# Side-chain changes in a minibinder against a ketosteroid isomerase-like enzyme

The site on this ketosteroid isomerase-like enzyme from Actinomycetota poses a mixed chemical problem. Aromatic and small nonpolar side chains on a helix lie beside strands and loops containing acids, prolines and glycines. A binder must cover the nonpolar surface while compensating polar groups for the water they lose.

Target sequence: MSDTALATEAAVHHAHEAYLDAINSNDVARFLATVTDDIVFLPPNSEPITGKGAVGPWVAAYFEAVQTVWSKTTVELVVADGLAYEWYRYQVVDSPRDGGEPTTDKGNGVNIYRPDADGAWSVWRDIWSAAS

Starting minibinder, 94 residues: GEERFRRTLESLAREDPSVASLAEALLGILDRATPRQRRQFFRRYRSFERELEEVLRAFRSGADPEEARRRFRSLFYRIFRLLFFPERYPSRRR

Predicted structure:
């Protein structure tokens, strides 16, 4: 593996950590800084949510309703041709801000990352499903 | 039906900026709802409509604005969970 390939993988790992940290900050502005302008979310049982204009409000509403804490483990990471593919497993604990009982969900997902003009990597697609 | 629910959400968004983003988010979610999501929503529609009207009345009374906001956030979350995480809807919520 070339030095350029190793640096690219390191940049993608950094993007993974930044995205997860932003989600766990429960801060919509930090979250939006880690995704591309043409981000697409493919959540369970839903039509795609396309662009920051739709994803932002969706995520903001989620963060407003709960304190959410995600843990993600990368199962597979492949970088090729200006894209990065990541299969992750997740666990999420959502604590309703109204004082209800927390919930835990588990599942799998796929992140696709792309570099921006400055060479920073951002989430371009996030696709997930619950496994229980 | 749904038009009334939407008009109540629009009223809430105009009358209380602190929950406007949540009300607008819910309107967008309903706009993008799949047939399955719509069926799940309409199975509980009378309950959701009643609760939303109670929330709007609570905001308009002005007696306890923080409680009114909390009630709306709770309603929003129960709808959100129903539509996006149906197998994970907390059994303790009714």
């Amino acid at each position: 593996m070339s030095d350029t390939a190793l640096a690219t993988e390191a940049a993608v790992h950094h993007a993974h950590e930044a995205y997860l940290d932003a989600i766990n900050s429960n801060d919509v502005a930090r979250f939006l800084a880690t995704v591309t302008d043409d981000i697409v979310f493919l959540p369970p049982n839903s039509e795609p949510i396309t662009g920051k204009g739709a994803v932002g409000p969706w995520v903001a509403a989620y963060f407003e309703a709960v304190q959410t804490v995600w843990s993600k483990t990368t199962v597979e990471l492949v970088v090729a041709d200006g894209l990065a593919y990541e299969w992750y497993r997740y666990q999420v604990v959502d604590s309703p801000r109204d004082g209800g009982e927390p919930t835990t969900d588990k599942g799998n997902g796929v992140n696709i990352y792309r570099p921006d003009a400055d060479g920073a990597w951002s989430v371009w697609r996030d696709i997930w499903s619950a496994a229980s | 039906g749904e038009e009334r629910f939407r008009r109540t959400l629009e009223s809430l968004a105009r009358e209380d900026p602190s929950v406007a983003s949540l009300a607008e988010a819910l309107l967008g979610i309903l706009d993008r709802a799949t047939p399955r999501q719509r069926r799940q929503f309409f199975r509980r529609y009378r309950s959701f409509e009643r609760e939303l009207e109670e929330v709007l009345r609570a905001f308009r009374s002005g007696a306890d604005p923080e409680e009114a906001r909390r009630r709306f956030r709770s309603l929003f979350y129960r709808i959100f969970r129903l539509l996006f995480f149906p197998e994970r809807y907390p059994s303790r919520r009714r």

All structures and outcomes here are computational predictions, and binding has not been measured. Each variant is built on and compared with the best design so far, called the incumbent.

## p.Pro90Ser and p.Arg92Ile

Pro90 and Arg92 lie in the binder's terminal loop, without persistent target contacts. The variant performs on a par with the incumbent in silico and is not kept. Neither new residue engages the target, which may explain the tie, although binder Arg81 loses its salt bridge to target Asp105.

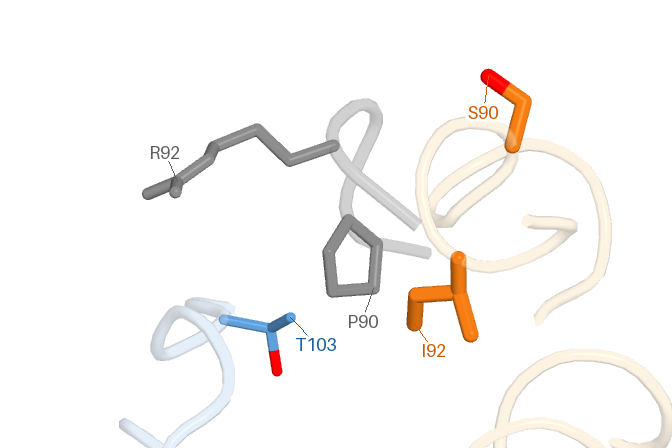
Changes p.Pro90Ser and p.Arg92Ile with target Thr103, the old binder overlaid on the new pose; old side chains are gray, new ones orange and target residues blue. Throughout, dashed lines are the polar contacts of just the one model drawn; some don't hold up in repeat predictions, and the text doesn't count them.

## p.Phe76Ser and p.Arg81Gln

On binder helix 4, Phe76 rests against target Ala61 and Ala65, while Arg81 pairs with target Asp105. This variant underperforms in silico. It has no reliable predicted placement, and the loss of either nonpolar bulk or charge could be responsible.

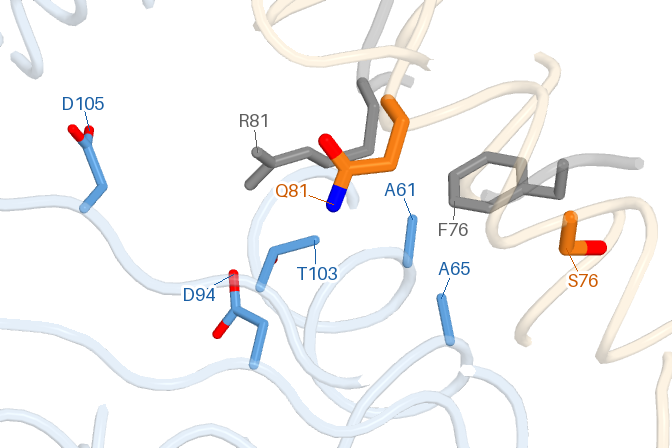
Changes p.Phe76Ser and p.Arg81Gln with target Ala61, Ala65 and Asp105.

## p.Ala25Gly and p.Arg73Asn

Ala25 in binder helix 2 grazes target Pro57 and Ala61; Arg73 in helix 4 forms a salt bridge with target Glu64. Together, the changes are expected to reduce affinity. The binding geometry becomes uncertain, perhaps because glycine loosens the helix or asparagine cannot maintain the ion pair.

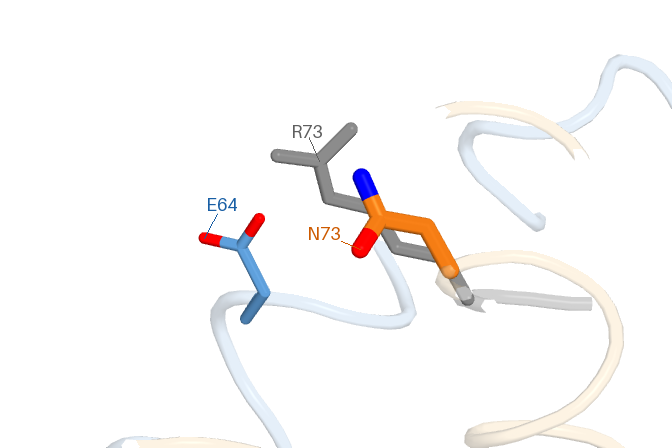
Change p.Arg73Asn, overlaid on the earlier pose, with target Glu64.

## p.Leu83Ile and p.Phe84Tyr

At the end of binder helix 4, Leu83 brushes target Asn45, and Phe84 lies against target Pro43, Ser46 and Trp58. The variant outperforms the incumbent by a wide margin in silico, and both changes carry forward.

Tyr84 preserves the ring's packing and adds a hydrogen bond to Trp58, while Ile83 lightly contacts target Pro44 and Asn45. Binder Arg32 and Phe85 also gain packing. The new hydroxyl plausibly anchors the ring, though the paired change prevents assigning credit.

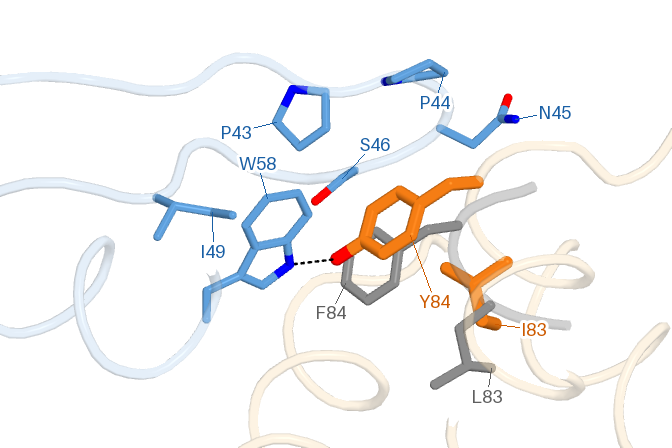
Changes p.Leu83Ile and p.Phe84Tyr with target Pro43, Asn45, Ser46 and Trp58.

## p.Phe76Leu and p.Tyr84Phe

Binder Phe76 covers target Ala61 and Ala65, and Tyr84 both packs against and hydrogen-bonds to target Trp58. A large reduction in affinity is expected. No dependable complex emerges. Phe84 supports a defined interface in the starting design, so the missing hydroxyl may be only part of the cause.

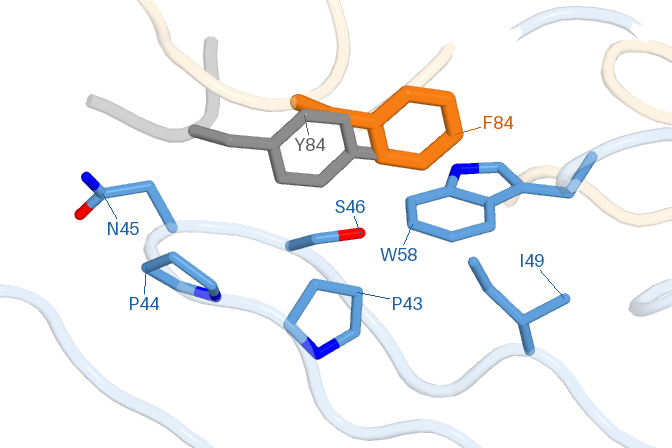
Change p.Tyr84Phe with target Pro43, Ser46 and Trp58.

## p.Tyr84Ser

This change removes the binder ring that meets target Pro43, Ser46 and Trp58. In silico, the variant underperforms severely. Ser84 only skims target Pro44, and binder Phe85 loses its packing. A hydroxyl alone appears insufficient without the ring's reach and surface.

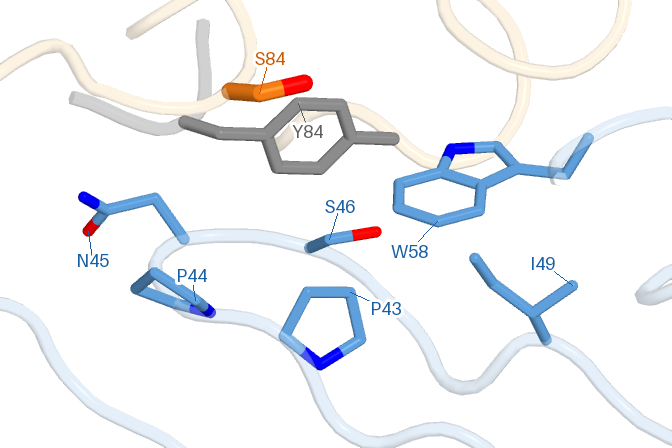
Change p.Tyr84Ser with target Pro43, Pro44, Ser46 and Trp58.

## p.Ile79Ala

Ile79 in binder helix 4 has no stable contact with the target. The change is expected to enhance affinity, and the variant becomes the incumbent. Ala79 also stays off the target, but binder Tyr84 gains a backbone hydrogen bond to target Asn45, while Phe85 leaves target Asp105. Reduced bulk may let the helix settle differently; no direct contact explains the gain.

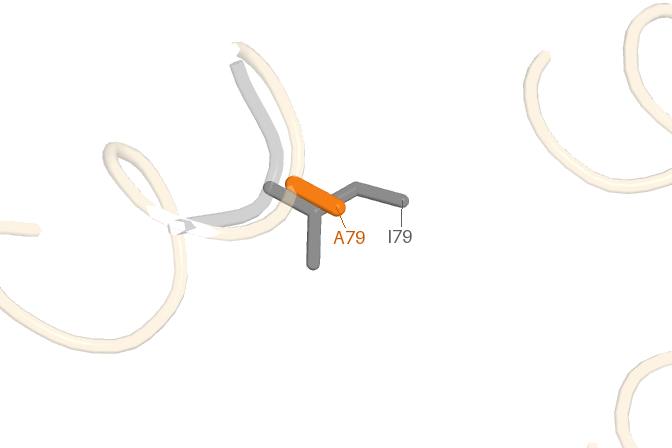
Change p.Ile79Ala, with no target residue near enough to draw.

## p.Gln37Thr and p.Ser74Tyr

Gln37 in binder helix 3 sits against target Asn45, and Ser74 in helix 4 just reaches target Asp98. The variant outperforms the incumbent in silico and replaces it.

Thr37 retains the Asn45 contact, and Tyr74 spreads across target Asp98, Gly99 and Gly100. Binder Thr34 gains a main-chain hydrogen bond with Asn45 and binder Arg81 bonds to target Thr103, while binder Tyr77 and Tyr84 lose their bonds to target Asp94 and Asn45, respectively. Glycines leave backbone exposed, which probably suits a flat ring, but either change could supply the benefit.

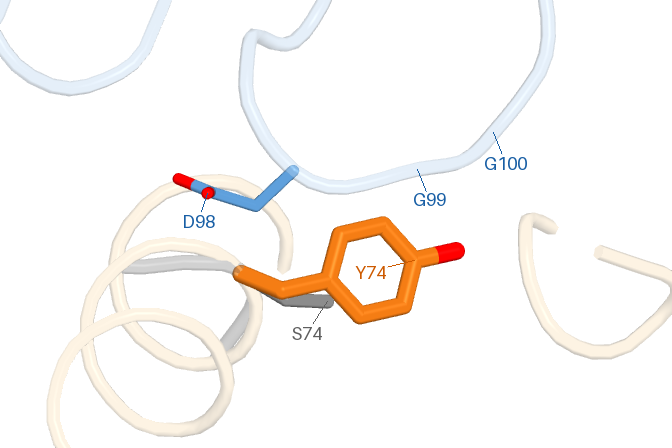
Change p.Ser74Tyr with target Asp98, Gly99 and Gly100.

## p.Arg32Ser and p.Phe80Tyr

Arg32 in binder helix 2 shares a main-chain hydrogen bond with target Glu47 and leans on target Ile49. Phe80 in helix 4 contacts target Trp58 and Tyr62. The pair is expected to reduce affinity sharply. Ser32 keeps the Glu47 bond and adds bonds to target Ser46 but loses Ile49, and Tyr80 retains only Tyr62. The added polar contacts apparently cannot repay the lost packing.

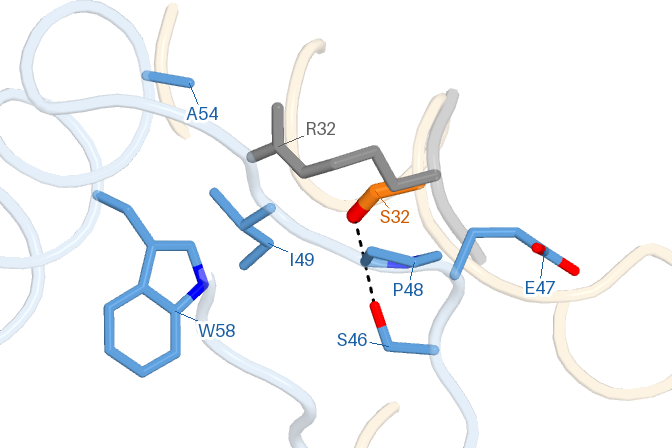
Change p.Arg32Ser with target Ser46, Glu47 and Ile49.

## p.Ser18Val and p.Arg32Ala

Ser18 occupies a binder loop without lasting target contact, whereas Arg32 engages target Glu47 and Ile49. This variant greatly underperforms in silico. Val18 finds no partner, and Ala32 keeps only the main-chain bond. Lost Ile49 packing probably contributes, despite a salt bridge gained between binder Arg73 and target Glu64.

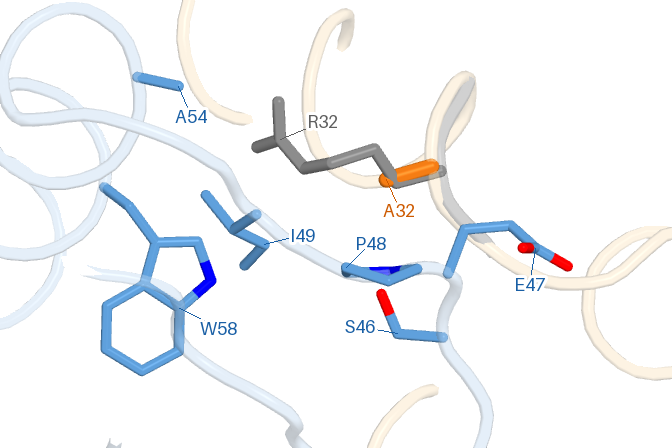
Change p.Arg32Ala with target Glu47 and Ile49.

## p.Gly28Ile and p.Thr37Ala

Gly28 in binder helix 2 lacks a regular target partner; Thr37 rests on target Asn45. The changes are expected to reduce affinity substantially. Ile28 reaches target Pro57, but Ala37 scarcely meets Asn45, and binder Arg81 loses its bond to target Thr103. Added bulk at 28 may displace the binder, or the smaller residue at 37 may weaken its hold.

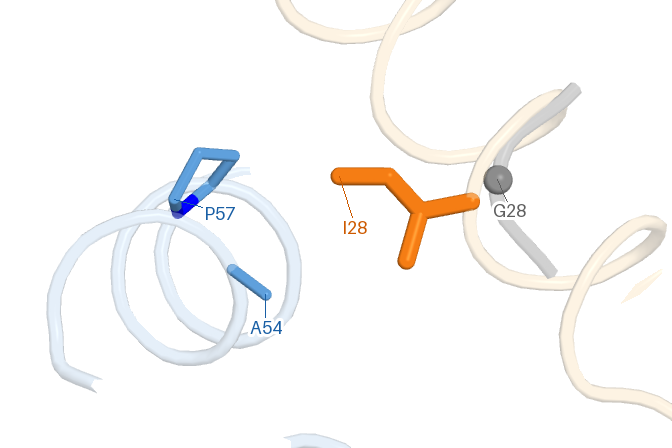
Change p.Gly28Ile with target Ala54 and Pro57.

## p.Gly28Ile and p.Tyr74Arg

Here the uncontacted binder Gly28 changes alongside Tyr74, which covers target Asp98 through Gly100. In silico, the combination underperforms by a large margin. Ile28 again meets target Pro57, while Arg74 only grazes Asp98. Positive charge may be a poor substitute for ring packing, although Ile28, common to both this variant and the previous one, is also suspect.

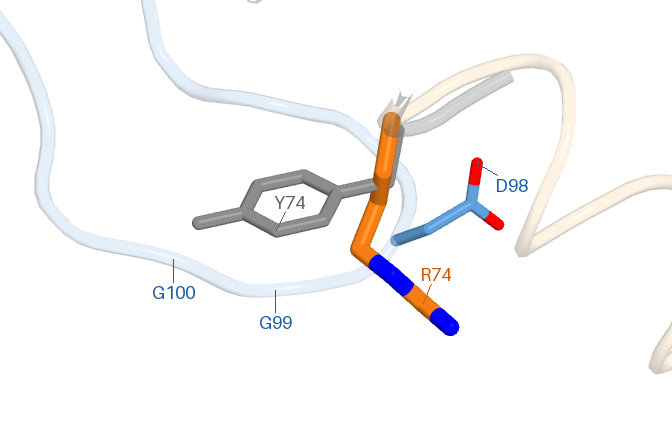
Change p.Tyr74Arg with target Asp98, Gly99 and Gly100.

## p.Arg32Ala

Binder Arg32, the partner of target Glu47 and Ile49, now changes alone. The variant underperforms in silico. The main-chain bond survives but Ile49 packing disappears, suggesting that arginine's long side chain supplies useful surface. The larger penalty with p.Ser18Val implies an additional cost from valine in that pairing, which the contacts do not explain.

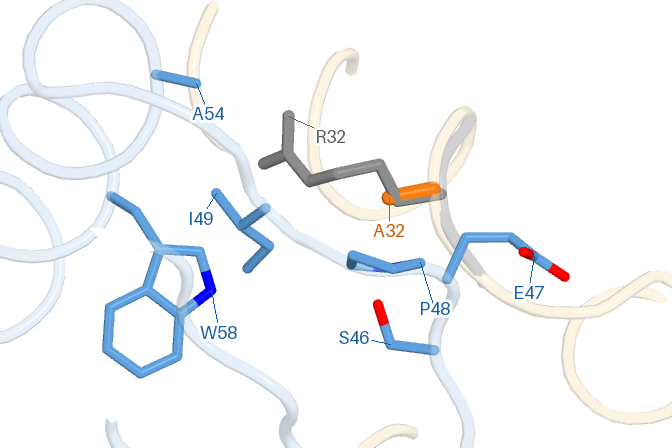
Change p.Arg32Ala with target Ser46, Glu47, Pro48 and Ile49.

## p.Tyr74Phe and p.Tyr77Thr

On binder helix 4, Tyr74 lies over the target's Asp98 loop, and Tyr77 contacts target Val66 and Pro96. Reduced affinity is expected for this variant. Phe74 holds no steady contact, and Thr77 only brushes target Ala65 and Val66. The hydroxyl at 74 may help seat the ring, and threonine may be too short at 77; the effects are not separated.

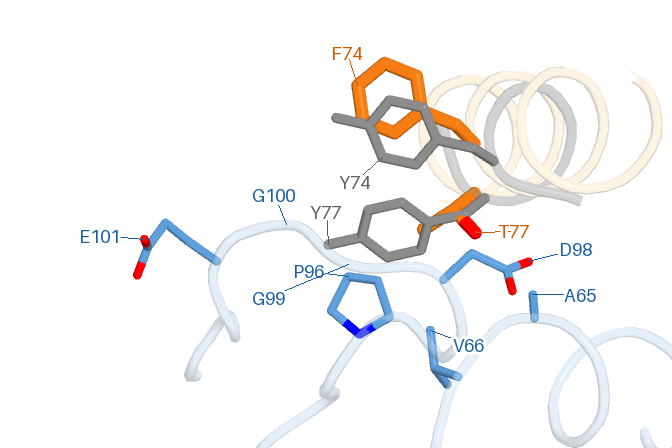
Changes p.Tyr74Phe and p.Tyr77Thr with target Ala65, Val66, Pro96 and Asp98.

## p.Arg70Met and p.Phe76Trp

Arg70 in binder helix 4 lies against target Asp98, and Phe76 against target Ala61 and Ala65. Affinity is expected to stay about the same, so the incumbent remains. Met70 preserves the Asp98 contact, and Trp76 extends its packing to target Tyr62. Binder Arg73, however, loses a salt bridge to Asp98, so gains and losses may cancel.

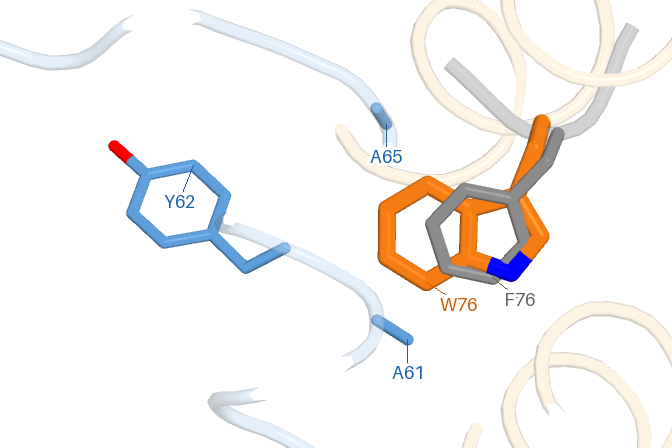
Change p.Phe76Trp with target Ala61, Tyr62 and Ala65.

## p.Arg39Glu

This change reverses the charge of Arg39, a binder helix 3 residue with no sustained target contact. The variant roughly matches the incumbent in silico and is not adopted. Glu39 likewise has no partner, which probably makes its charge unimportant.

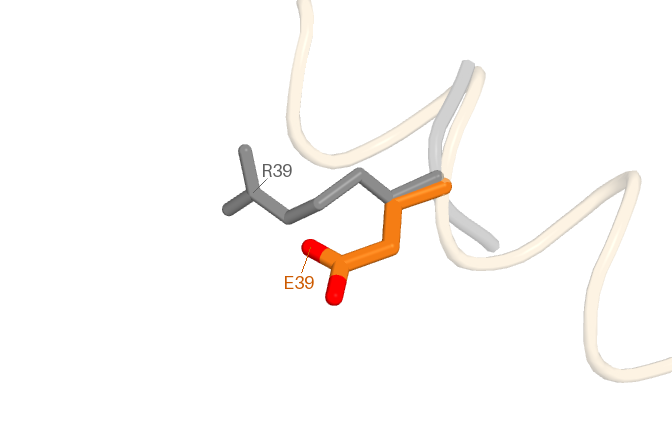
Change p.Arg39Glu, with no target residue close enough to show.

## p.Phe80Leu and p.Tyr89Glu

Binder Phe80 adjoins target Trp58 and Tyr62, while Tyr89 in the terminal loop lightly touches target Thr103. The pair underperforms in silico. Leu80 keeps only Tyr62, Glu89 disengages, and binder Tyr74 loses part of its packing. Leucine may be too small to span both rings, though added negative charge near an acidic surface could also matter.

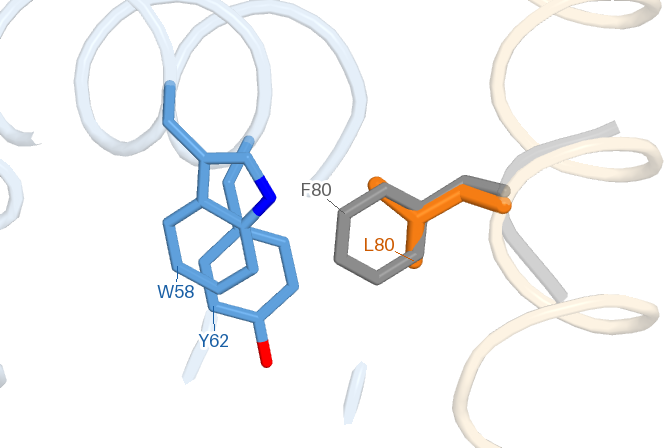
Change p.Phe80Leu with target Trp58 and Tyr62.

## p.Tyr77Phe and p.Ile83Arg

Binder Tyr77 sits on target Val66 and Pro96, and Ile83 makes a backbone hydrogen bond to target Asn45. These changes are expected to reduce affinity greatly. The variant cannot be placed with confidence, so its contacts offer no explanation. A long, charged residue at 83 may fit poorly, or the hydroxyl at 77 may matter.

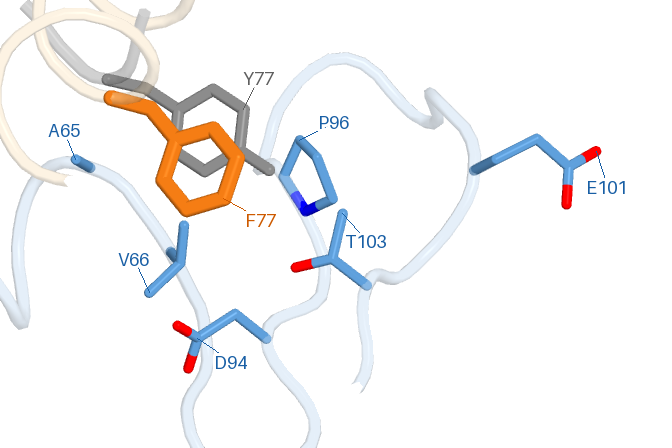
Change p.Tyr77Phe with target Val66, Asp94 and Pro96.

## The resulting design

The best design carries p.Gln37Thr, p.Ser74Tyr, p.Ile79Ala, p.Leu83Ile and p.Phe84Tyr. It far outperforms the starting design in silico, and its interface is predicted with confidence.

Final sequence: GEERFRRTLESLAREDPSVASLAEALLGILDRATPRTRRQFFRRYRSFERELEEVLRAFRSGADPEEARRRFRYLFYRAFRLIYFPERYPSRRR

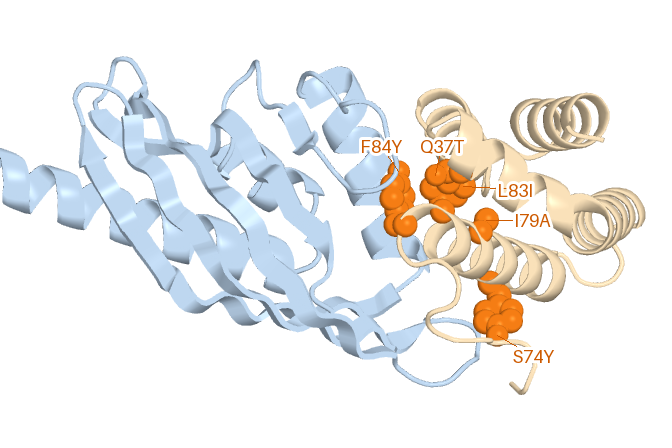
The final complex, with the target pale blue, the binder pale orange and side chains that differ from the start as orange spheres.

## What the target asks of a binder

The predictions favor an aromatic face on binder helix 4. Tyr84 combines packing with a hydrogen bond to target Trp58, Phe80 spans target Trp58 and Tyr62, and a large ring at 76 covers target Ala61 and Ala65. Binder Tyr77 extends this face to target Val66 and Pro96, and Tyr74 to the glycine-containing loop. Off the interface, alanine is preferred to isoleucine at 79.

Around this core, the favored design holds target Asn45 through binder Thr34, Thr37 and Ile83, and reaches target Ile49 with the long side chain of Arg32. Binder Arg73 pairs with target Asp98, and binder Arg81 and Arg88 with target Asp105.

The clearest changes to avoid are serine at binder position 84 and alanine at 32, each tested alone. Paired changes argue less directly against removing rings at 74, 76, 77 or 80, stripping the interface tyrosines of their hydroxyls, and placing tyrosine at 80, isoleucine at 28 or arginine at 83. Overall, the predictions favor hydrogen bonds added where the existing packing is preserved.